# Shaping a minibinder against a Burkholderiales HTH crp-type protein

An arginine on one of the target's helices marked the site, offering a positive charge near a stretch of mostly nonpolar side chains. The target was an HTH crp-type domain-containing protein from Burkholderiales, and the binder was a 66-residue design with two helices. All structures were models, and every effect on binding came from a calculated assessment of the interface rather than an experiment.

Target sequence: MSVPHSVALPCKNHLLSLLSEKEMEHLASKLTSVRTTFKQVLFTRNSPIEYVYFPCTSVFSILSFMQNGTAVEVGTVGNEGFAGIDVLIGAESATDTTICQVEGDSLRMRTSDFREAVATDTPLRRVAQRYLQAYVSQMSQSVACNRLHTIEERFARWVLMTHDRVTGDEFHLTQEFLADMLGVHRPSVSLVASAFQQAGLIKYTRGNLAILNRVGLEAASCECYKNVKGQFERLLGLARS

Starting binder: EDEEEEELREMFREFMELVRRFYAMRSNSSDGRDHDGRHGRDDEEMDELAIEILELARRLVRRFAQ

In silico complex, binder last:
Amino acid sequence: MSVPHSVALPCKNHLLSLLSEKEMEHLASKLTSVRTTFKQVLFTRNSPIEYVYFPCTSVFSILSFMQNGTAVEVGTVGNEGFAGIDVLIGAESATDTTICQVEGDSLRMRTSDFREAVATDTPLRRVAQRYLQAYVSQMSQSVACNRLHTIEERFARWVLMTHDRVTGDEFHLTQEFLADMLGVHRPSVSLVASAFQQAGLIKYTRGNLAILNRVGLEAASCECYKNVKGQFERLLGLARS
Amino acid sequence: EDEEEEELREMFREFMELVRRFYAMRSNSSDGRDHDGRHGRDDEEMDELAIEILELARRLVRRFAQ
Repeated sequence: MSVPHSVALPCKNHLLSLLSEKEMEHLASKLTSVRTTFKQVLFTRNSPIEYVYFPCTSVFSILSFMQNGTAVEVGTVGNEGFAGIDVLIGAESATDTTICQVEGDSLRMRTSDFREAVATDTPLRRVAQRYLQAYVSQMSQSVACNRLHTIEERFARWVLMTHDRVTGDEFHLTQEFLADMLGVHRPSVSLVASAFQQAGLIKYTRGNLAILNRVGLEAASCECYKNVKGQFERLLGLARS
Repeated sequence: EDEEEEELREMFREFMELVRRFYAMRSNSSDGRDHDGRHGRDDEEMDELAIEILELARRLVRRFAQ
């Protein structure tokens, strides 16, 4: 006798873990484990969404394209949520392009299966709607943070938010991407990283960031980090000290 | 209802568009105030957009609770 893979999912997504075993029995056959690799395109803006993705150890970036063809990140998705909010609210195509920023394991579900699973007031629909509330709040808080807080505070917040979403204390991150995330030139990223490294908070070499002192990073961050973290904890029960 | 879902979808699309506009304006700005961003109030357009995004976010969250 074997235990169905779907009851004991091959990787852990926090949003799905909020569902009971009974609800998961209904969903498990519709979830497939996949590896999502760095820069892999999950959704293309204005194109049909074929799968909804639930990151486990991966982190996705939501990108918006400028008229000149450059991209800016407008949000991130980790194991606290899922990529495919457009489907939850009844859209057929992606509002923005989504790529994999931190390579790792993910689960995915065909859009038609997800749409069916959330068509009525199901437990999946309820947890997905709580994530949507937290997601909207996170994005609006990030906008406010960009107007109110220093690059050092925003750097710390971004690193902490990413740390909350990955396994372990290290992740790959290019300086160019981080500069885009913070809305600064690459030399400014280097200066902040150097200062944080000299303070013993991080080690950052050749696109690999390691967190050495999380408490110190929390002290360096703006209030926005704790506010967003508190909302996710309240709505979804997700916590990372 | 289908009409409520369509309104919610349009509100979310508008929210994402405003967020996209905000980051596009930030990207095109090379004024250097990111280092001292607490004093960047001379770009009134970006401040007004940020307020609009926050207000729309509150409306969206309330609609999800219904």

Each trial mutated the reference, meaning the best design so far, and was compared with it.

## 1. A24Y/R26W

The A24Y/R26W variant underperformed in silico. In binder helix 1, R26 had hydrogen-bonded to target N146 and the backbone of D180, M181 and L182. Tryptophan rested against target N146, R154 and G183 without those bonds, while Y24 touched target M66 as alanine had. Losing the bonds probably outweighed removing a positive charge near target R154, though neither mutation was tested alone.

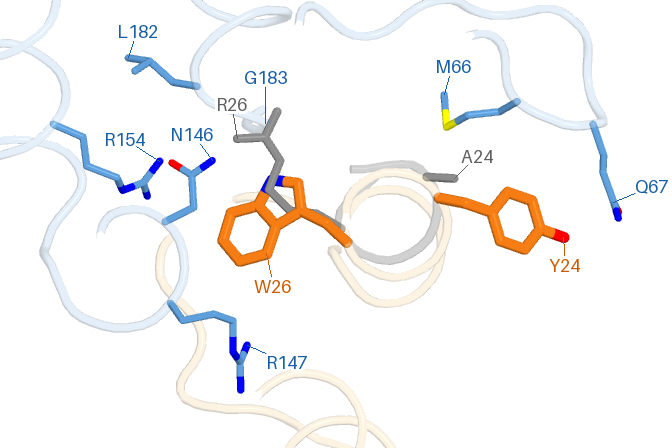
A24Y/R26W near target M66, N146, R154 and G183, with old side chains gray, new ones orange and target residues blue. In every panel, a dashed line is a polar contact in that particular model; the text goes by what most predictions agree on, which may be fewer bonds.

## 2. F22M

F22M was predicted to bind far more weakly. The helix 1 phenylalanine had lain against target V143, N146 and R147, the site's arginine. With methionine, no reliable binding arrangement emerged. A flexible nonpolar chain was apparently a poor substitute for the broad, rigid ring.

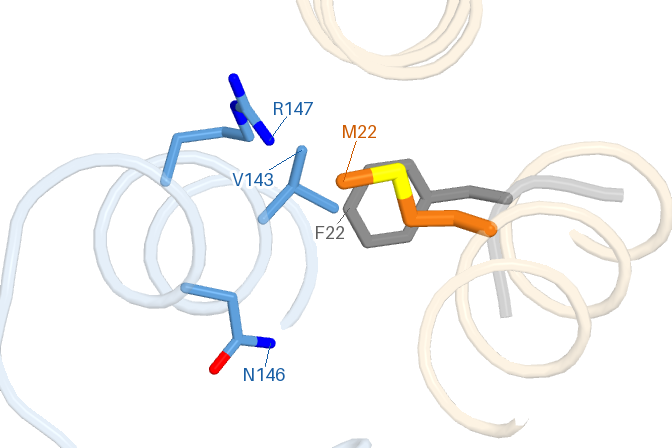
F22M beside target V143, N146 and R147.

## 3. R9Q

R9Q left predicted binding about the same. Binder R9 had touched target I89 and G90 and hydrogen-bonded to the I89 backbone. Glutamine bonded to the backbone of both, suggesting that a neutral donor sufficed, although binder F12 and Y23 lost some nonpolar contact. The starting design remained the reference.

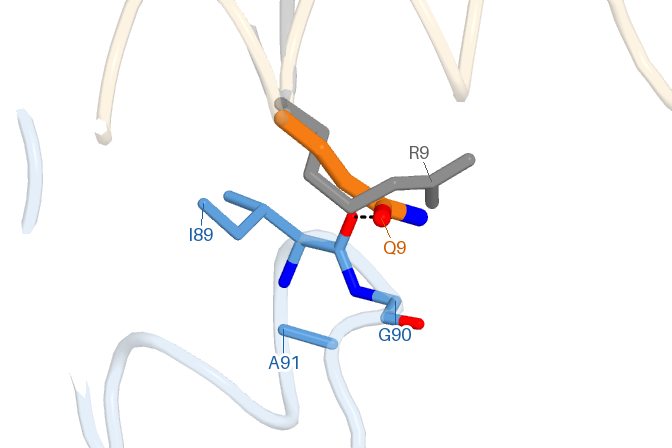
R9Q beside target I89, G90 and A91.

## 4. E5K/Y23E

E5K/Y23E underperformed by a wide margin in silico, and the complex could not be modelled with confidence. In helix 1, E5 had lacked a steady partner, whereas Y23 had covered target V72, V74 and V143. Placing a carboxylate among valines seemed the likelier problem, but the lysine's share was unknown.

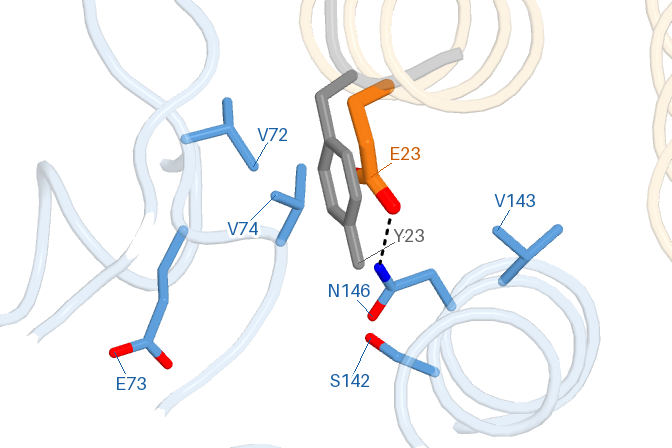
Y23E near target V72, V74 and V143.

## 5. D47W/A57L

Predicted binding was much weaker with D47W/A57L, which gave no dependable pose. In helix 2, D47 had formed a salt bridge with target R147, and A57 had grazed target V136 and S140. Tryptophan could not supply the negative charge, and leucine may have crowded the interface. Either could have been responsible.

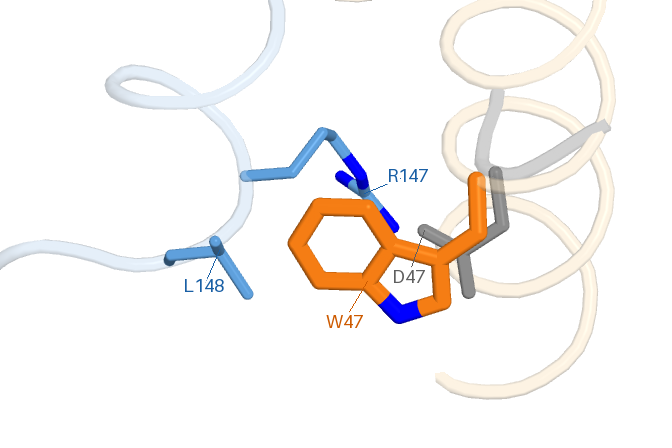
D47W near target R147 and L148, with the variant overlaid on the earlier design's pose.

## 6. E5Q/R20H

E5Q/R20H outperformed the reference in silico and replaced it. Binder Q5 made a new hydrogen bond to the backbone of target L88, something a charged glutamate cannot donate. Binder R20 had bonded to target S64 but sat close to the like-charged R45. The mostly neutral histidine kept the S64 bond and added bonds to target D96 and the T95 backbone. Both relief of repulsion and new bonding could have helped.

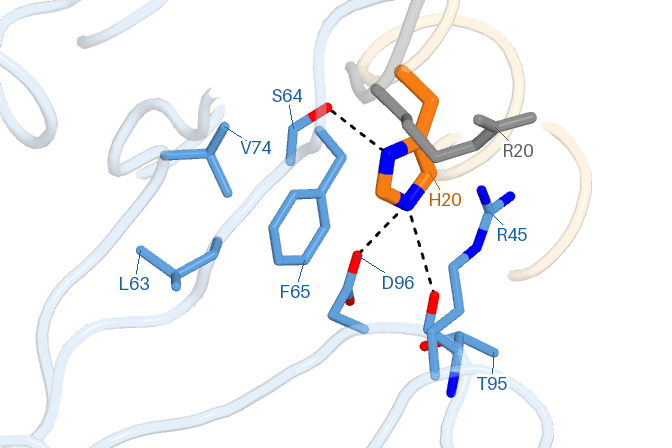
R20H among target R45, S64, T95 and D96.

## 7. F12I/L60K

The F12I/L60K variant was predicted to bind far more weakly. In helix 1, F12 had filled a hydrophobic patch of target I85, I89, L132, Y135 and V136, of which isoleucine reached only I89 and L132. In helix 2, L60 had touched target V136, but lysine found no steady partner. The binder also lost its Q5–L88 and H20–S64 bonds. New contacts from binder L8, V61 and A65 evidently did not compensate.

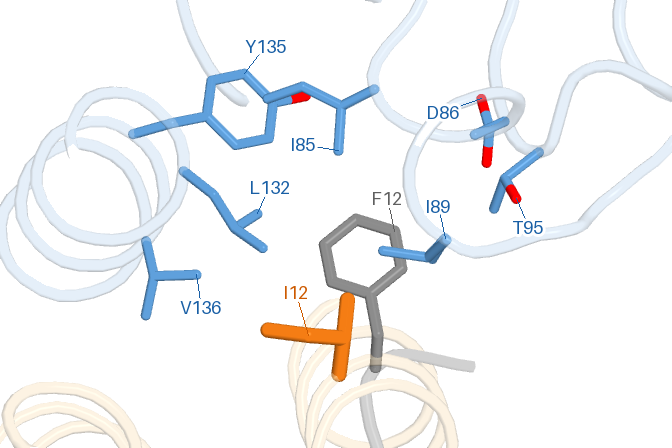
F12I among target I85, I89, L132, Y135 and V136.

## 8. Y23N/D36F

Y23N/D36F strongly underperformed in silico. In the current reference, binder Y23 lay against target S64, V72 and V74 and hydrogen-bonded to S142 and N146. Asparagine retained only V72. In the binder's loop, D36 had merely brushed target H149, and phenylalanine made no lasting contact. As in trial 4, losing the tyrosine was the likelier cause, though it was again not isolated.

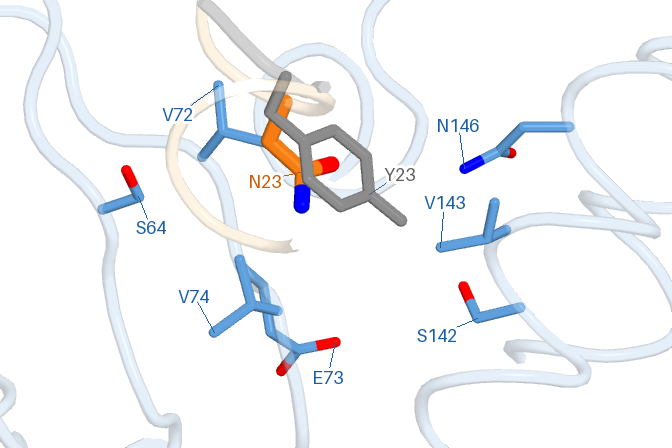
Y23N near target V72, V74, S142 and N146.

## 9. R33A/F64Y

With R33A/F64Y, predicted binding was essentially unchanged, and the reference stayed. Alanine gave up the contacts of binder loop residue R33 with target T70, G183 and V184. At the end of helix 2, Y64 kept the contacts with target L132 and Q133 and added Q129. Either both positions were tolerant or the effects cancelled.

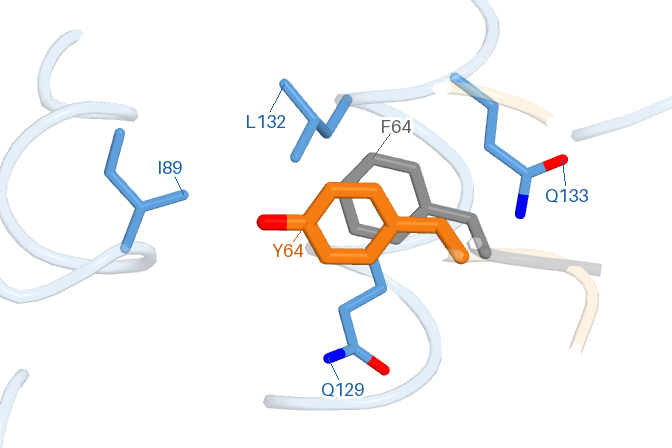
F64Y beside target Q129, L132 and Q133.

## 10. I53T

I53T made no appreciable difference in silico and was not kept. The helix 2 isoleucine had leaned on target S140 and V143, while the smaller, more polar threonine only skimmed V143. This contact therefore seemed to contribute little.

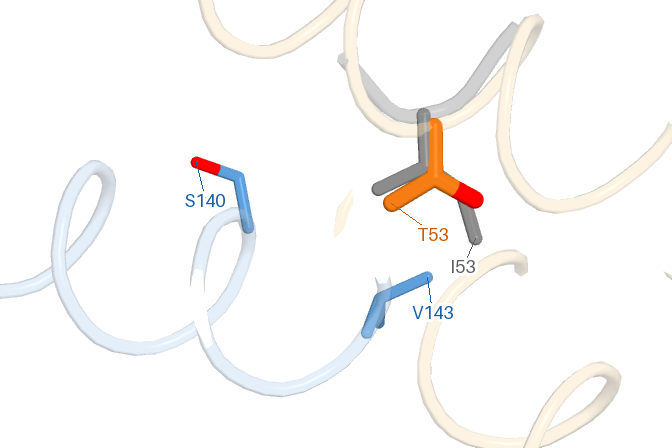
I53T facing target S140 and V143.

## 11. S27H

S27H was predicted to bind more tightly and became the reference. The helix 1 serine had touched only target M66, whereas histidine also reached T70. As the sole mutation it earned the credit, probably because its ring covered surface beyond serine's reach.

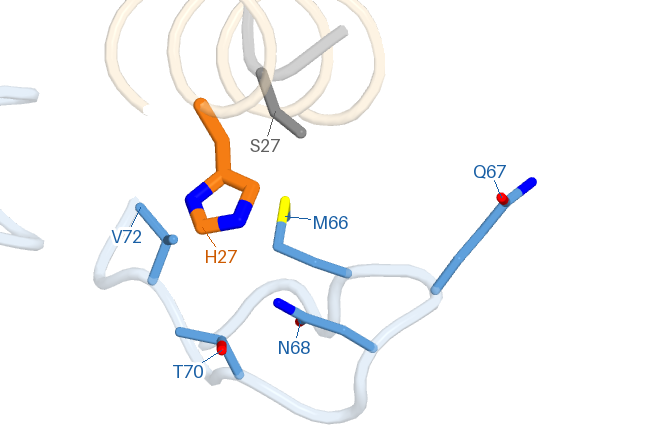
S27H beside target M66 and T70.

## 12. S30R/F64L

S30R/F64L outperformed the reference in silico, and both mutations were carried forward. In helix 1, S30 had scarcely reached target G183 and H185. Arginine formed a salt bridge with target D180, hydrogen-bonded to the V184 backbone and lay along V184 and H185. Binder L64 preserved the contacts with target L132 and Q133, and binder L8 gained one with I89. The long, charged arginine was the more plausible source of the gain, but was not tested alone.

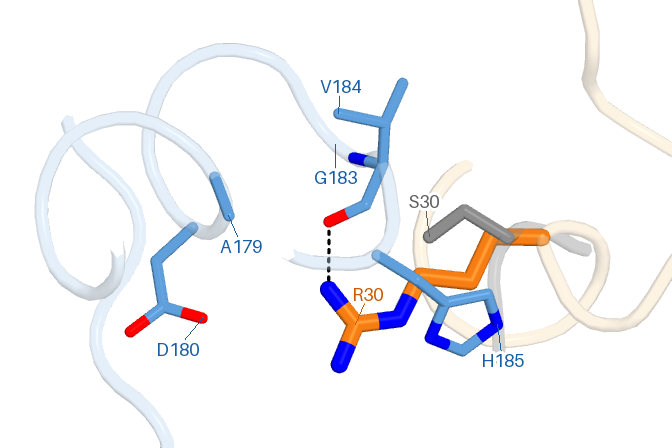
S30R near target D180, V184 and H185.

## 13. H27Y/D43E

H27Y/D43E came out about level in silico and was not adopted. Binder Y27 still touched target M66 and T70 and added hydrogen bonds to N68 and T70. In helix 2, E43 kept the aspartate's salt bridge and backbone hydrogen bond with target R147. Binder R30 lost its bond to the target V184 backbone, which may have offset the additions.

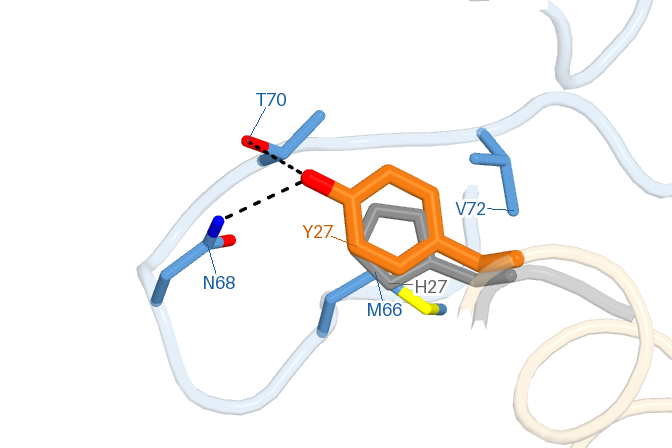
H27Y beside target M66, N68 and T70.

## 14. E17L/I53V

Predicted binding held steady with E17L/I53V, so the reference stood. In helix 1, L17 only grazed target R45, as glutamate had. Binder V53 kept the contacts with target S140 and V143, consistent with the tolerance seen for threonine. Binder V19 lost touch with target V74, and Y23 lost its bond to target N146, at no evident net cost.

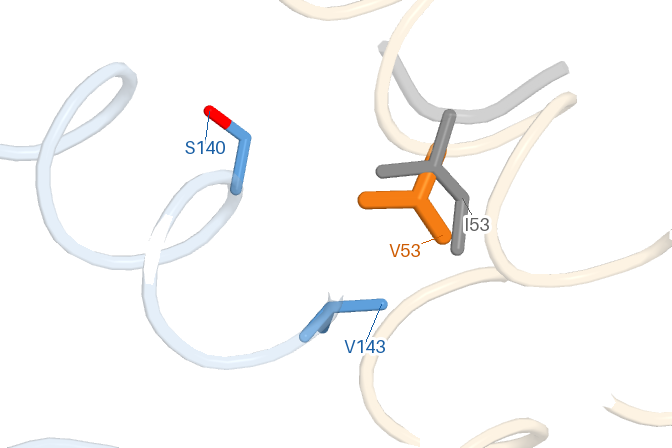
I53V facing target S140 and V143.

## 15. F12L/F15T

F12L/F15T was predicted to bind much more weakly and was discarded. Of the hydrophobic patch once covered by binder F12, leucine touched only target I89. One helical turn along, F15 had spanned target V136, M139 and S140, where threonine made no steady contact. Binder L8 also lost target I89. Removing both rings probably left this surface poorly covered, though their separate costs were unresolved.

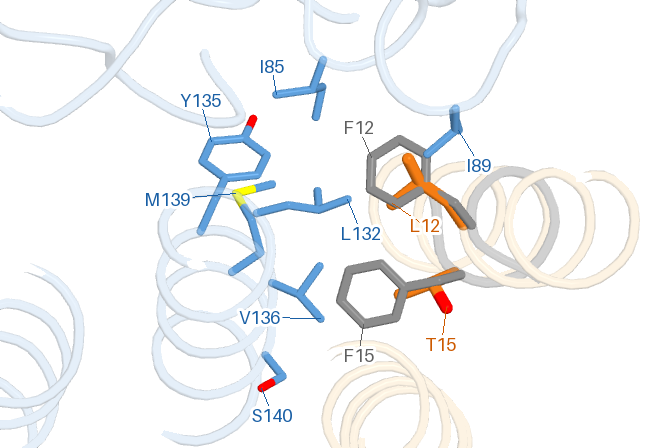
F12L/F15T near target I85, I89, L132, Y135, V136 and M139.

## The resulting design

The best design carried E5Q/R20H/S27H/S30R/F64L. It far outperformed the start in silico, with a confidently modelled interface.

Final binder: EDEEQEELREMFREFMELVHRFYAMRHNSRDGRDHDGRHGRDDEEMDELAIEILELARRLVRRLAQ

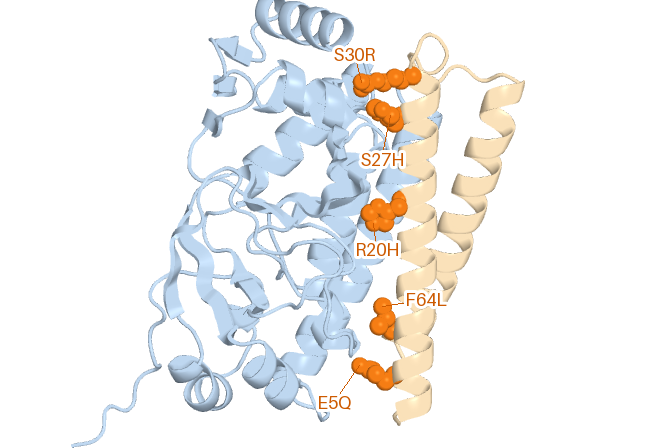
The final complex, with the target pale blue, the binder pale orange and side chains that differ from the start as orange spheres.

## What this target wants from a binder

The predictions favored aromatic rings along binder helix 1: F12 in the patch around target I89 and L132, F15 over V136 and M139, F22 against V143 and R147, and Y23 over V72 and V74. Every variant that replaced one with a smaller or nonaromatic side chain did far worse, although only F22 was tested alone.

Around this core, the favored designs paired acidic binder residues 43 and 47 with target R147, kept R26 bonded to the target backbone at 180–182, and placed R30 by target D180. They also had a neutral donor at binder position 5, a ring at 27 and histidine at 20. Binder positions 9, 17, 33, 53 and 64 appeared more forgiving.

The predictions argued against shrinking the aromatic core and, more tentatively, against charges facing the target's valines, a positive charge beside target R45, and trading the polar contacts of binder R26 or D47 for bulk.